The target is a Klebsiella protein from a RelE family toxin-antitoxin system.

Target sequence: MTDITELAQRLKLEVHRAVSDFNPQMNIKTRDLKELVEALASEKRICATWRKTAESTGEKLEKAQETIAFQQGEIKALLSSLESRTVKLPDEVDVLLNHLEDVLPFEVFQLIDAHKWNAVSRLSAAGIKVEQLS

Starting minibinder sequence: SREELARQLLENGEEEKSSLRSEFDRRMKRFREEAGPEAEEEVEEAERSLELAMGAISFISVAAARIALQ

Here is the predicted structure of the unmutated complex.
Amino acid sequence: MTDITELAQRLKLEVHRAVSDFNPQMNIKTRDLKELVEALASEKRICATWRKTAESTGEKLEKAQETIAFQQGEIKALLSSLESRTVKLPDEVDVLLNHLEDVLPFEVFQLIDAHKWNAVSRLSAAGIKVEQLS
Amino acid sequence: SREELARQLLENGEEEKSSLRSEFDRRMKRFREEAGPEAEEEVEEAERSLELAMGAISFISVAAARIALQ
Repeated sequence: MTDITELAQRLKLEVHRAVSDFNPQMNIKTRDLKELVEALASEKRICATWRKTAESTGEKLEKAQETIAFQQGEIKALLSSLESRTVKLPDEVDVLLNHLEDVLPFEVFQLIDAHKWNAVSRLSAAGIKVEQLS
Repeated sequence: SREELARQLLENGEEEKSSLRSEFDRRMKRFREEAGPEAEEEVEEAERSLELAMGAISFISVAAARIALQ
């Protein structure tokens, strides 16, 4: 750490002085230039590695976001399916009513049918979805 | 509550049967007064019809109460 960072700061000051004096050329030790060139090459390699990592991470994030959106859609569909559940009165109720329609006075049959629909209505008012009978 | 709903459904069934019985009794009293003792076979048929109707009301009320308790 002390050699390359310190070297860069020292050379930065030398460049500043040369520019301030309108001097177009500087003398630099071959060893100092070599260390800078090697440090630049190393830094470029490290930056390329980080760029590759950032691109890979970005692709993983995009795929995760797509998975989350799909899962949210599936959750919404499952919740809708649960809310659409219905129950029905036993088939025997309709069988009984069909028989009684033939054997009871119409007025009496209508009272029984009204009682059935009142019971269905009370269940519905309590939030119990009751399938209509055929 | 589901238990309260079931009780209300059963209670409503009992109220309907009681109302039907009362109306039947009023009509049969009037019918006997008008038709005399020769009406007894027709009264017996009406009583069988009443029993069927009351049984149907009970069946429906119990079925609805069972659904409420599910």

All structures, and all effects on binding inferred from them, were computed rather than measured.

## Round 1

E16->D and L52->E were predicted to be harmless, and the starting design remained the template. On the binder's first helix, D16 stayed against target H115 and added a hydrogen bond to it. On the second helix, E52 touched target L100 as the leucine had, suggesting a position exposed enough to tolerate a charge. Binder L5 and I60 lost contact with target A126 and V93, respectively.

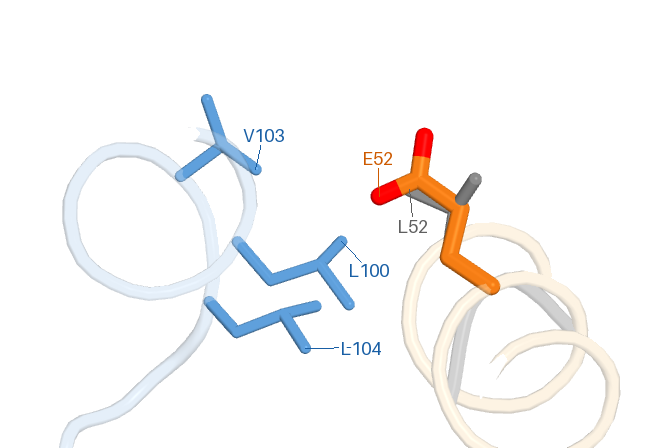
L52->E beside target L100, V103 and L104, with the old side chain in gray, the new one in orange and target residues in blue. The close-ups each come from a single predicted structure, whose polar contacts are dashed; the text goes by what most predictions agree on, which may be fewer bonds.

## Round 2

With L5->N and F59->W, the binder was far less likely to bind, by the model, and neither edit was kept. In the template, L5 rested against target A126, and F59 covered target E92, V93 and L96. The variant could not be placed reliably, so its contacts were unknown. Either a polar amide at a nonpolar contact or an oversized ring could have been responsible.

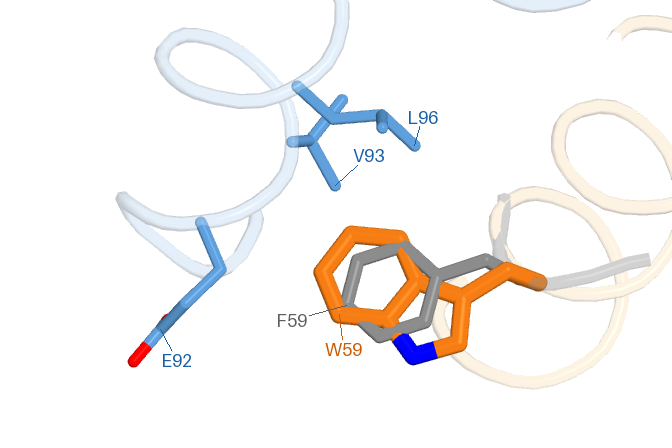
F59->W with target E92, V93 and L96.

## Round 3

S61->A and A64->E were predicted to destabilize the complex severely and were discarded. No dependable binding arrangement emerged. Alanine removed the hydroxyl through which binder S61 had hydrogen-bonded to target H115. Binder A64 had only grazed target L89, A119 and L123, and a glutamate there would probably have buried its charge among nonpolar groups.

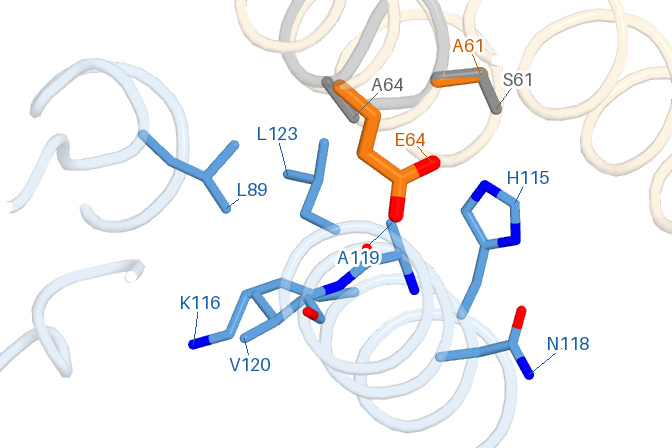
A64->E and S61->A, laid onto the template's pose, with target residues including L89, H115, A119 and L123.

## Round 4

The pair S49->F and I57->N was predicted to be very harmful, so the template stood. Binder S49 had lain just within reach of target V103 and L104, while I57 leaned on target H115. The variant's position on the target was too uncertain to interpret. Loss of the isoleucine's nonpolar surface was a plausible cause, but a poor fit of the new ring could not be excluded.

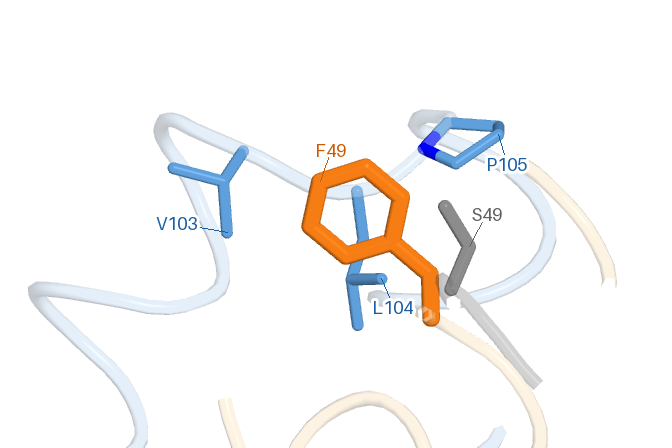
S49->F, laid onto the template's pose, near target V103, L104 and P105.

## Round 5

After E16->N and F24->H, the modelled interaction became stronger, and this variant became the template. Binder N16 hydrogen-bonded to target H115, which E16 had simply lain against. Position 24 had no consistent target contact before or after, and binder L5 lost its contact with target A126. A short, neutral amide may have suited the histidine, but D16 had also bonded to it without a net gain, so the contacts explained the result only partly.

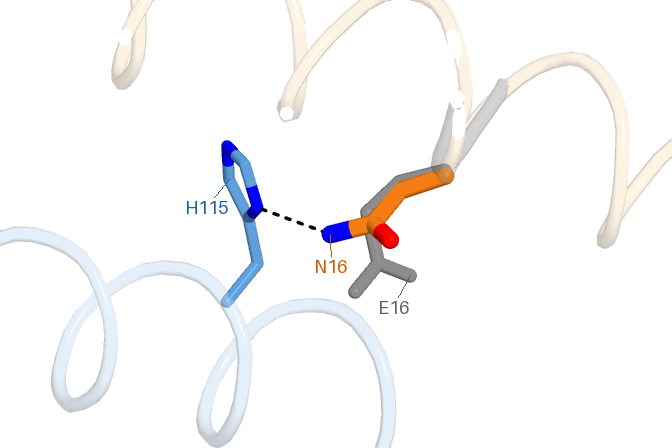
E16->N next to target H115.

## Round 6

N16->R and A53->I made the modelled interaction much weaker and were rejected. Binder R16 merely brushed target L111 and H115, giving up the asparagine's hydrogen bond. I53 kept the alanine's contact with target I112 and also reached V108. Among other shifts, the salt bridge from binder R27 to target E107 and the backbone hydrogen bond from binder I57 to H115 disappeared. The bulkier residue at 53 may have pushed the helices apart.

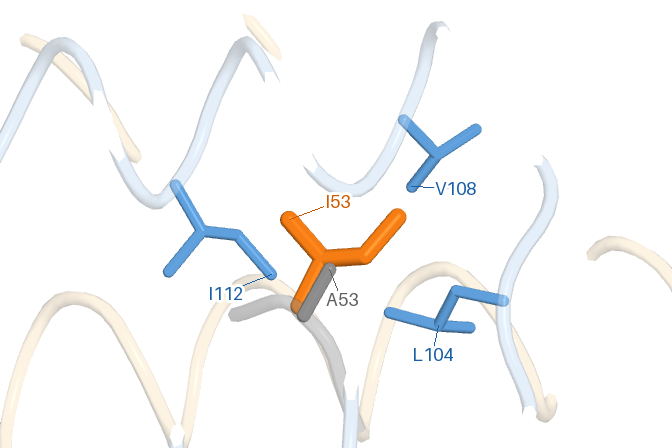
A53->I with target L104, V108 and I112.

## Round 7

A binder carrying L9->K and I67->L was much less likely to bind, by the model, and was set aside. It had no credible placement on the target. Binder L9 had nestled against target A119, R122 and L123, and I67 against target V87, L89 and L123. Lysine, which brought a positive charge to a largely nonpolar site beside R122, seemed more disruptive than the conservative leucine, although neither was tested alone.

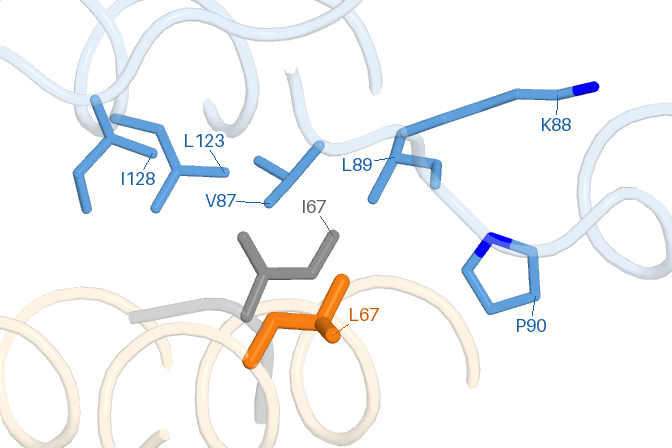
I67->L, laid onto the template's pose, with target residues including V87, L89 and L123.

## Round 8

G13->L and A56->E were predicted to destabilize the complex greatly, and the template was retained. Binder L13 pressed against target H115, which the glycine had hardly reached. E56 kept the alanine's contacts with target L96 and I112 and extended to L100. Despite the added contact, a carboxylate among these hydrocarbon side chains would have shed water without finding a polar partner, a likely source of the penalty.

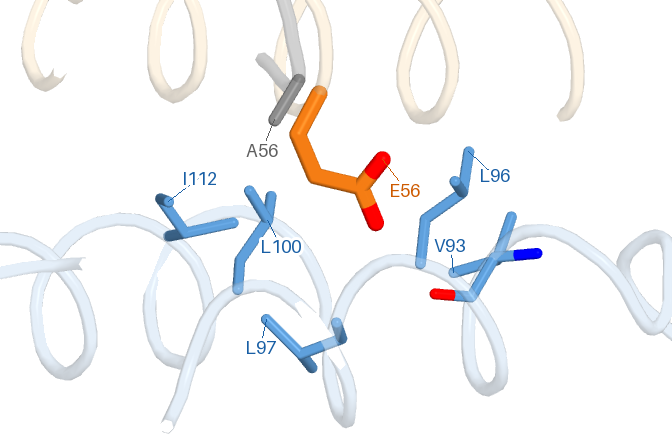
A56->E among target residues including L96, L100 and I112.

## Round 9

Together, A63->S and A64->M were predicted to stabilize the complex, and both entered the template. Binder M64 settled against target L89, A119 and L123, which alanine had scarcely reached. S63 gave up the contact with target P90 and only skimmed V93. Binder R2, I57 and I60 also lost some interactions. The gain plausibly came from a flexible, nonpolar side chain filling space at 64, consistent with the poor result when glutamate was there.

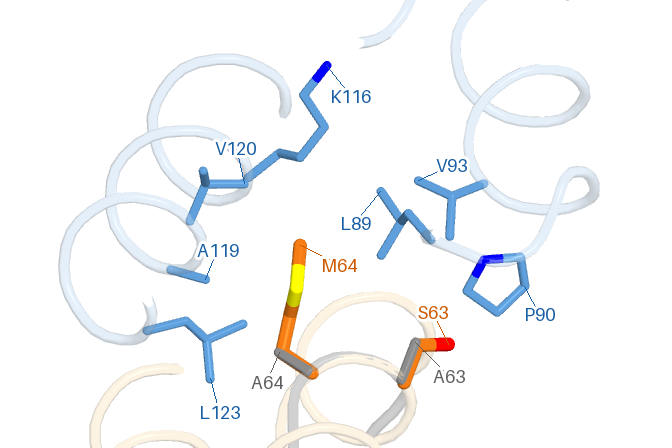
A64->M and A63->S with target residues including L89, P90, V93, A119 and L123.

## Round 10

Q8->D and I57->T left the modelled interaction about as strong as before and were not adopted. Binder D8 formed a salt bridge with target R122, which glutamine had only approached. T57, branched like isoleucine, preserved the contact with target H115. Binder N12 and L20 gained interactions, but the hydrogen bond from binder N16 to H115 and the salt bridge from binder R27 to target E107 were lost. These changes may have cancelled out.

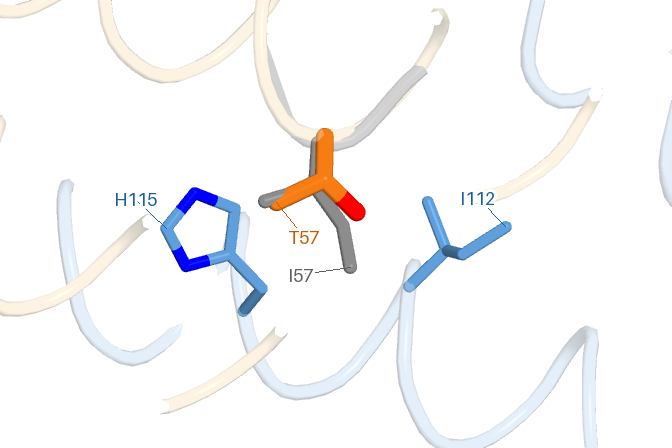
I57->T beside target I112 and H115.

## Round 11

The model rated L5->Y with I57->F as highly harmful, and both were dropped. Binder Y5 made firmer contact with target A126 than the leucine did in this template. F57 spread beyond target H115 to L111 and I112, while binder A53 lost its contact with I112. The ring at 57 may have wedged the surfaces apart, though the tyrosine could also have contributed.

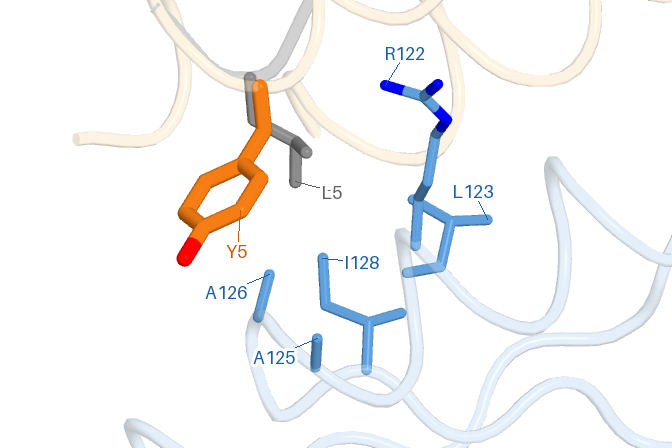
L5->Y near target residues including R122, L123, A126 and I128.

## Round 12

The modelled interaction weakened sharply with A53->M and F59->Y, leaving the template unchanged. Like isoleucine earlier, binder M53 reached target V108 as well as I112, and the salt bridge from binder R27 to target E107 again disappeared. Y59 retained the phenylalanine's contacts with target E92, V93 and L96. The repeated pattern suggested crowding at 53, without ruling out a cost from the added hydroxyl at 59.

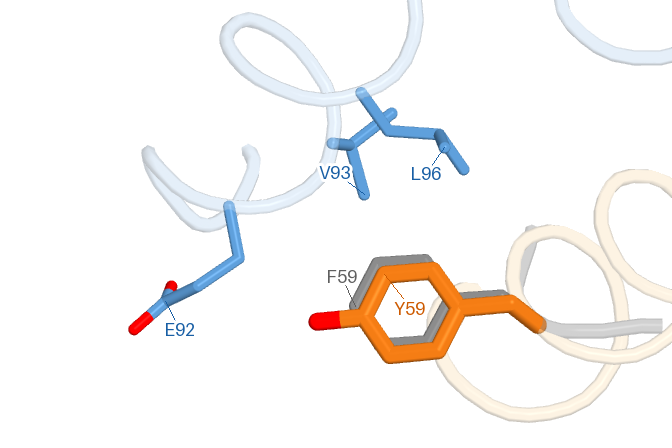
F59->Y against target E92, V93 and L96.

## Round 13

S49->H and S63->I made the binder more likely to bind, by the model, and were carried forward in the template. Binder H49 lay against target L104 and P105, while I63 covered target P90 and V93; both serines had made only marginal contact. Binder L9 gained contact with target L123, and I67 lost contact with target L89. The larger side chains appeared to extend coverage of nonpolar surface near both ends of the second helix.

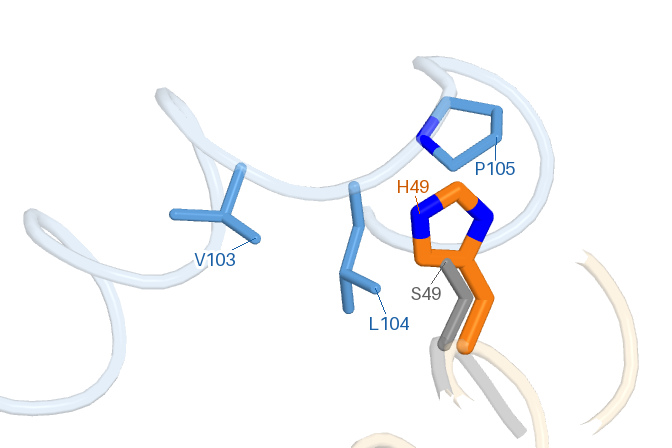
S49->H with target V103, L104 and P105.

## Round 14

L5->F and H49->L were predicted neither to stabilize nor to destabilize the complex appreciably, and were not kept. Binder F5 reached target R122 and L123 in addition to A126, but neighbouring L9 lost contact with target A119 and L123. L49 held target L104 but not P105, and binder L52 slipped off L104. The phenylalanine seemed to redistribute packing rather than add to it.

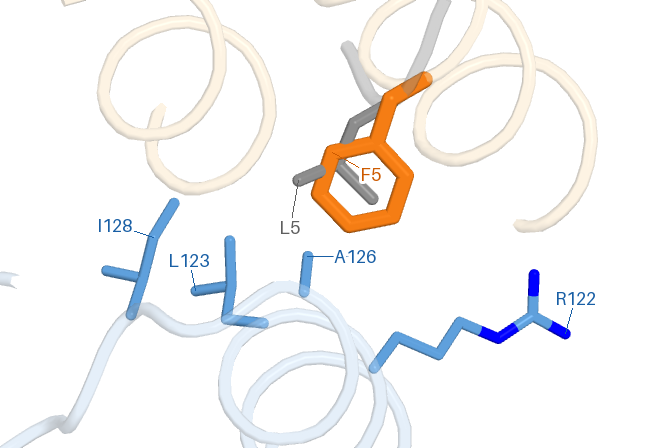
L5->F with target R122, L123, A126 and I128.

## Round 15

F59->K and I67->W were predicted to be strongly harmful and were abandoned. Binder K59 retained target L96 but lost E92 and V93. W67 left target V87 and L123 for L89, P90 and V130, and hydrogen-bonded to the backbone of target K129. Binder I63 and M64 lost target P90 and L89, respectively. Removing the ring at 59 and disturbing the helix's end with tryptophan were both plausible causes.

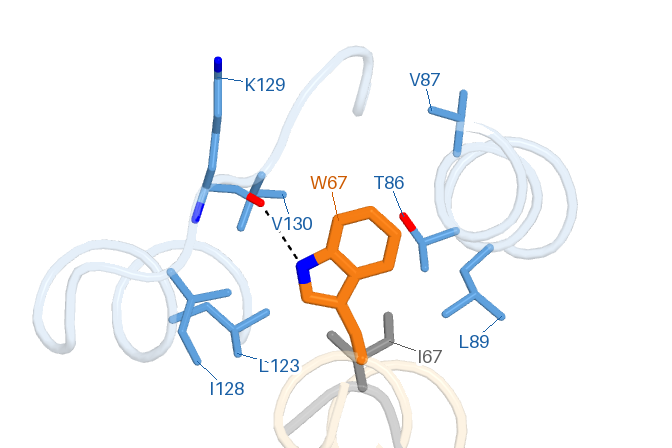
I67->W among target residues including V87, L89, L123, K129 and V130.

## Round 16

With H49->K and I67->A, the binder was about as likely to bind, by the model, so the template stayed. Binder K49 kept target L104, lost P105 and hydrogen-bonded to the backbone of target V103. A67 retained target V87 but no longer reached L123. Binder L52 and A53 also lost contacts. Isoleucine at 67 appeared dispensable, unless the new hydrogen bond compensated for its removal.

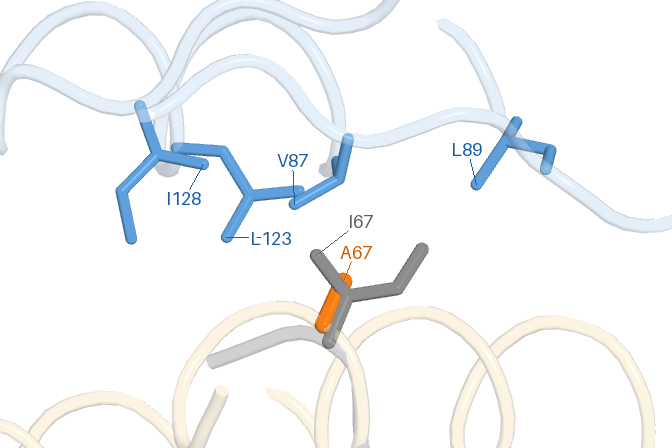
I67->A near target V87, L89, L123 and I128.

## Round 17

F59->Y and I60->Q greatly weakened the modelled interaction and were rejected. Binder Y59 still touched target E92, V93 and L96, and Q60 kept the isoleucine's contacts with target H115 and K116. Binder L9 lost target L123, while N12 gained a hydrogen bond to target N118. These modest changes did not explain so large an effect, though partial burial of the new polar groups might have.

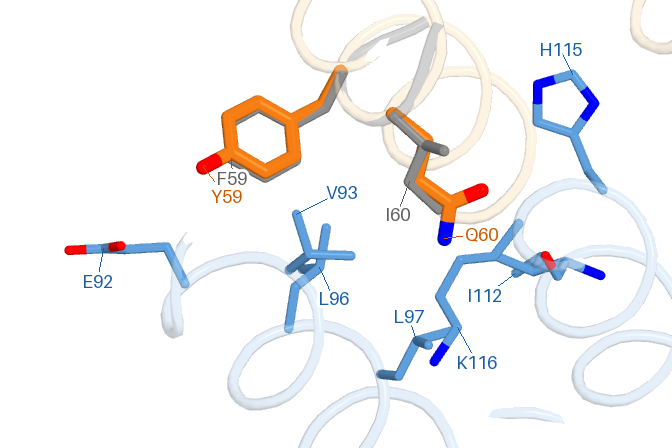
I60->Q and F59->Y with target residues including E92, V93, L96, H115 and K116.

## Round 18

The edits L52->M and A53->S were predicted to be harmless, but did not displace the template. Binder M52 contacted target L100 and V103 instead of L104, and S53 preserved the alanine's contact with target I112. Given the earlier results with isoleucine and methionine, small size appeared to matter more than strict hydrophobicity at 53.

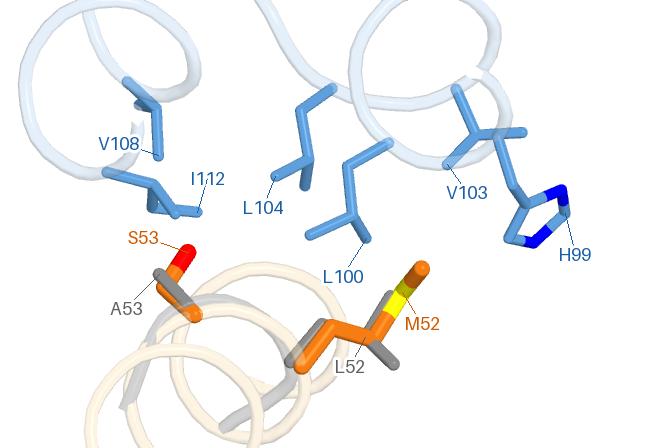
L52->M and A53->S with target residues including L100, V103, L104 and I112.

## Round 19

I60->Q and S61->Y were predicted to destabilize the complex substantially and were discarded. Binder Q60 stayed against target K116 but exchanged contact with H115 for a hydrogen bond to the target's I112 backbone. Y61 lay against target H115 and A119 and bonded to N118, replacing the serine's hydrogen bond to H115. Despite added contacts elsewhere, binder N12 lost target R122, and binder R27 its salt bridge to target E107. The new bonds apparently could not offset a more polar residue at 60, a bulkier one at 61, or both.

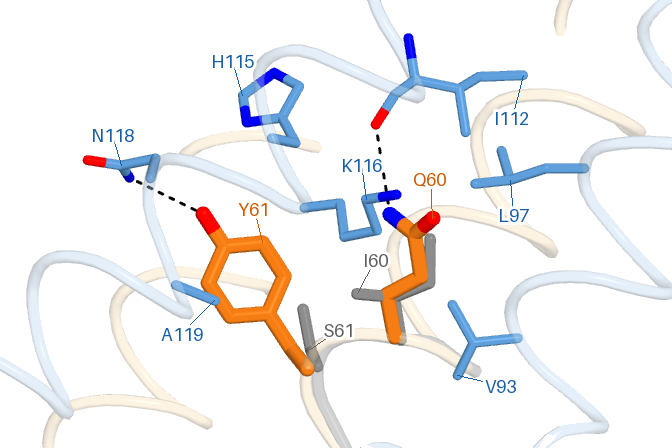
I60->Q and S61->Y with target residues including I112, H115, K116, N118 and A119.

## Final design and target preferences

The best design was the template from round 13, which differed from the start by E16->N, F24->H, S49->H, A63->I and A64->M. By the model, it was far more likely to bind than the starting design, and its interface was predicted with confidence.

Final sequence: SREELARQLLENGEENKSSLRSEHDRRMKRFREEAGPEAEEEVEEAERHLELAMGAISFISVIMARIALQ

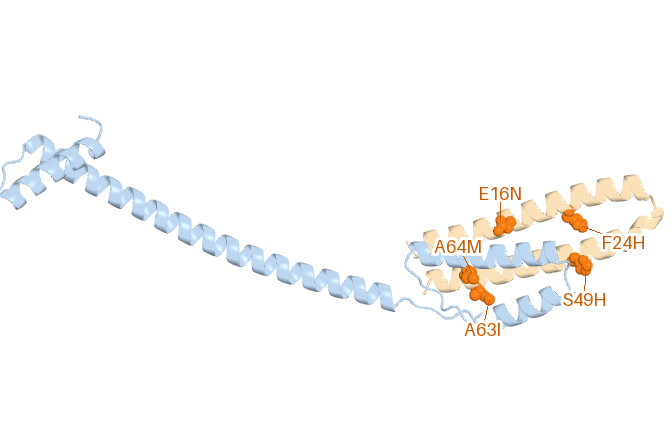
The whole final complex, with the target in pale blue, the binder in pale orange and side chains that differ from the start as orange spheres.

Because edits came in pairs, preferences at single positions were inferences. The predictions favored a mostly nonpolar face on the binder's second helix: F59 over target E92, V93 and L96; I60 against target H115 and K116; I63 over target P90 and V93; and M64 against target L89, A119 and L123. On the first helix, they favored retaining L9 beside target A119, R122 and L123.

Facing target I112, the predictions favored small residues: alanine or serine at binder position 53 and alanine at 56. Around target H115, they favored a compact, branched residue at binder position 57 and short hydrogen-bonding side chains, N16 and S61. The final design also kept the salt bridge from binder R27 to target E107. Binder positions 49 and 52 accepted varied chemistry, 5 accepted leucine or phenylalanine, and 67 accepted isoleucine or alanine.

The predictions argued against charges at binder positions 9, 56 and 64, extra bulk at 53, 57 and 61, tryptophan at 67, and replacement of F59 or I60. Overall, they favored nonpolar side chains sized to the available space over extra contacts gained through crowding or buried polar groups.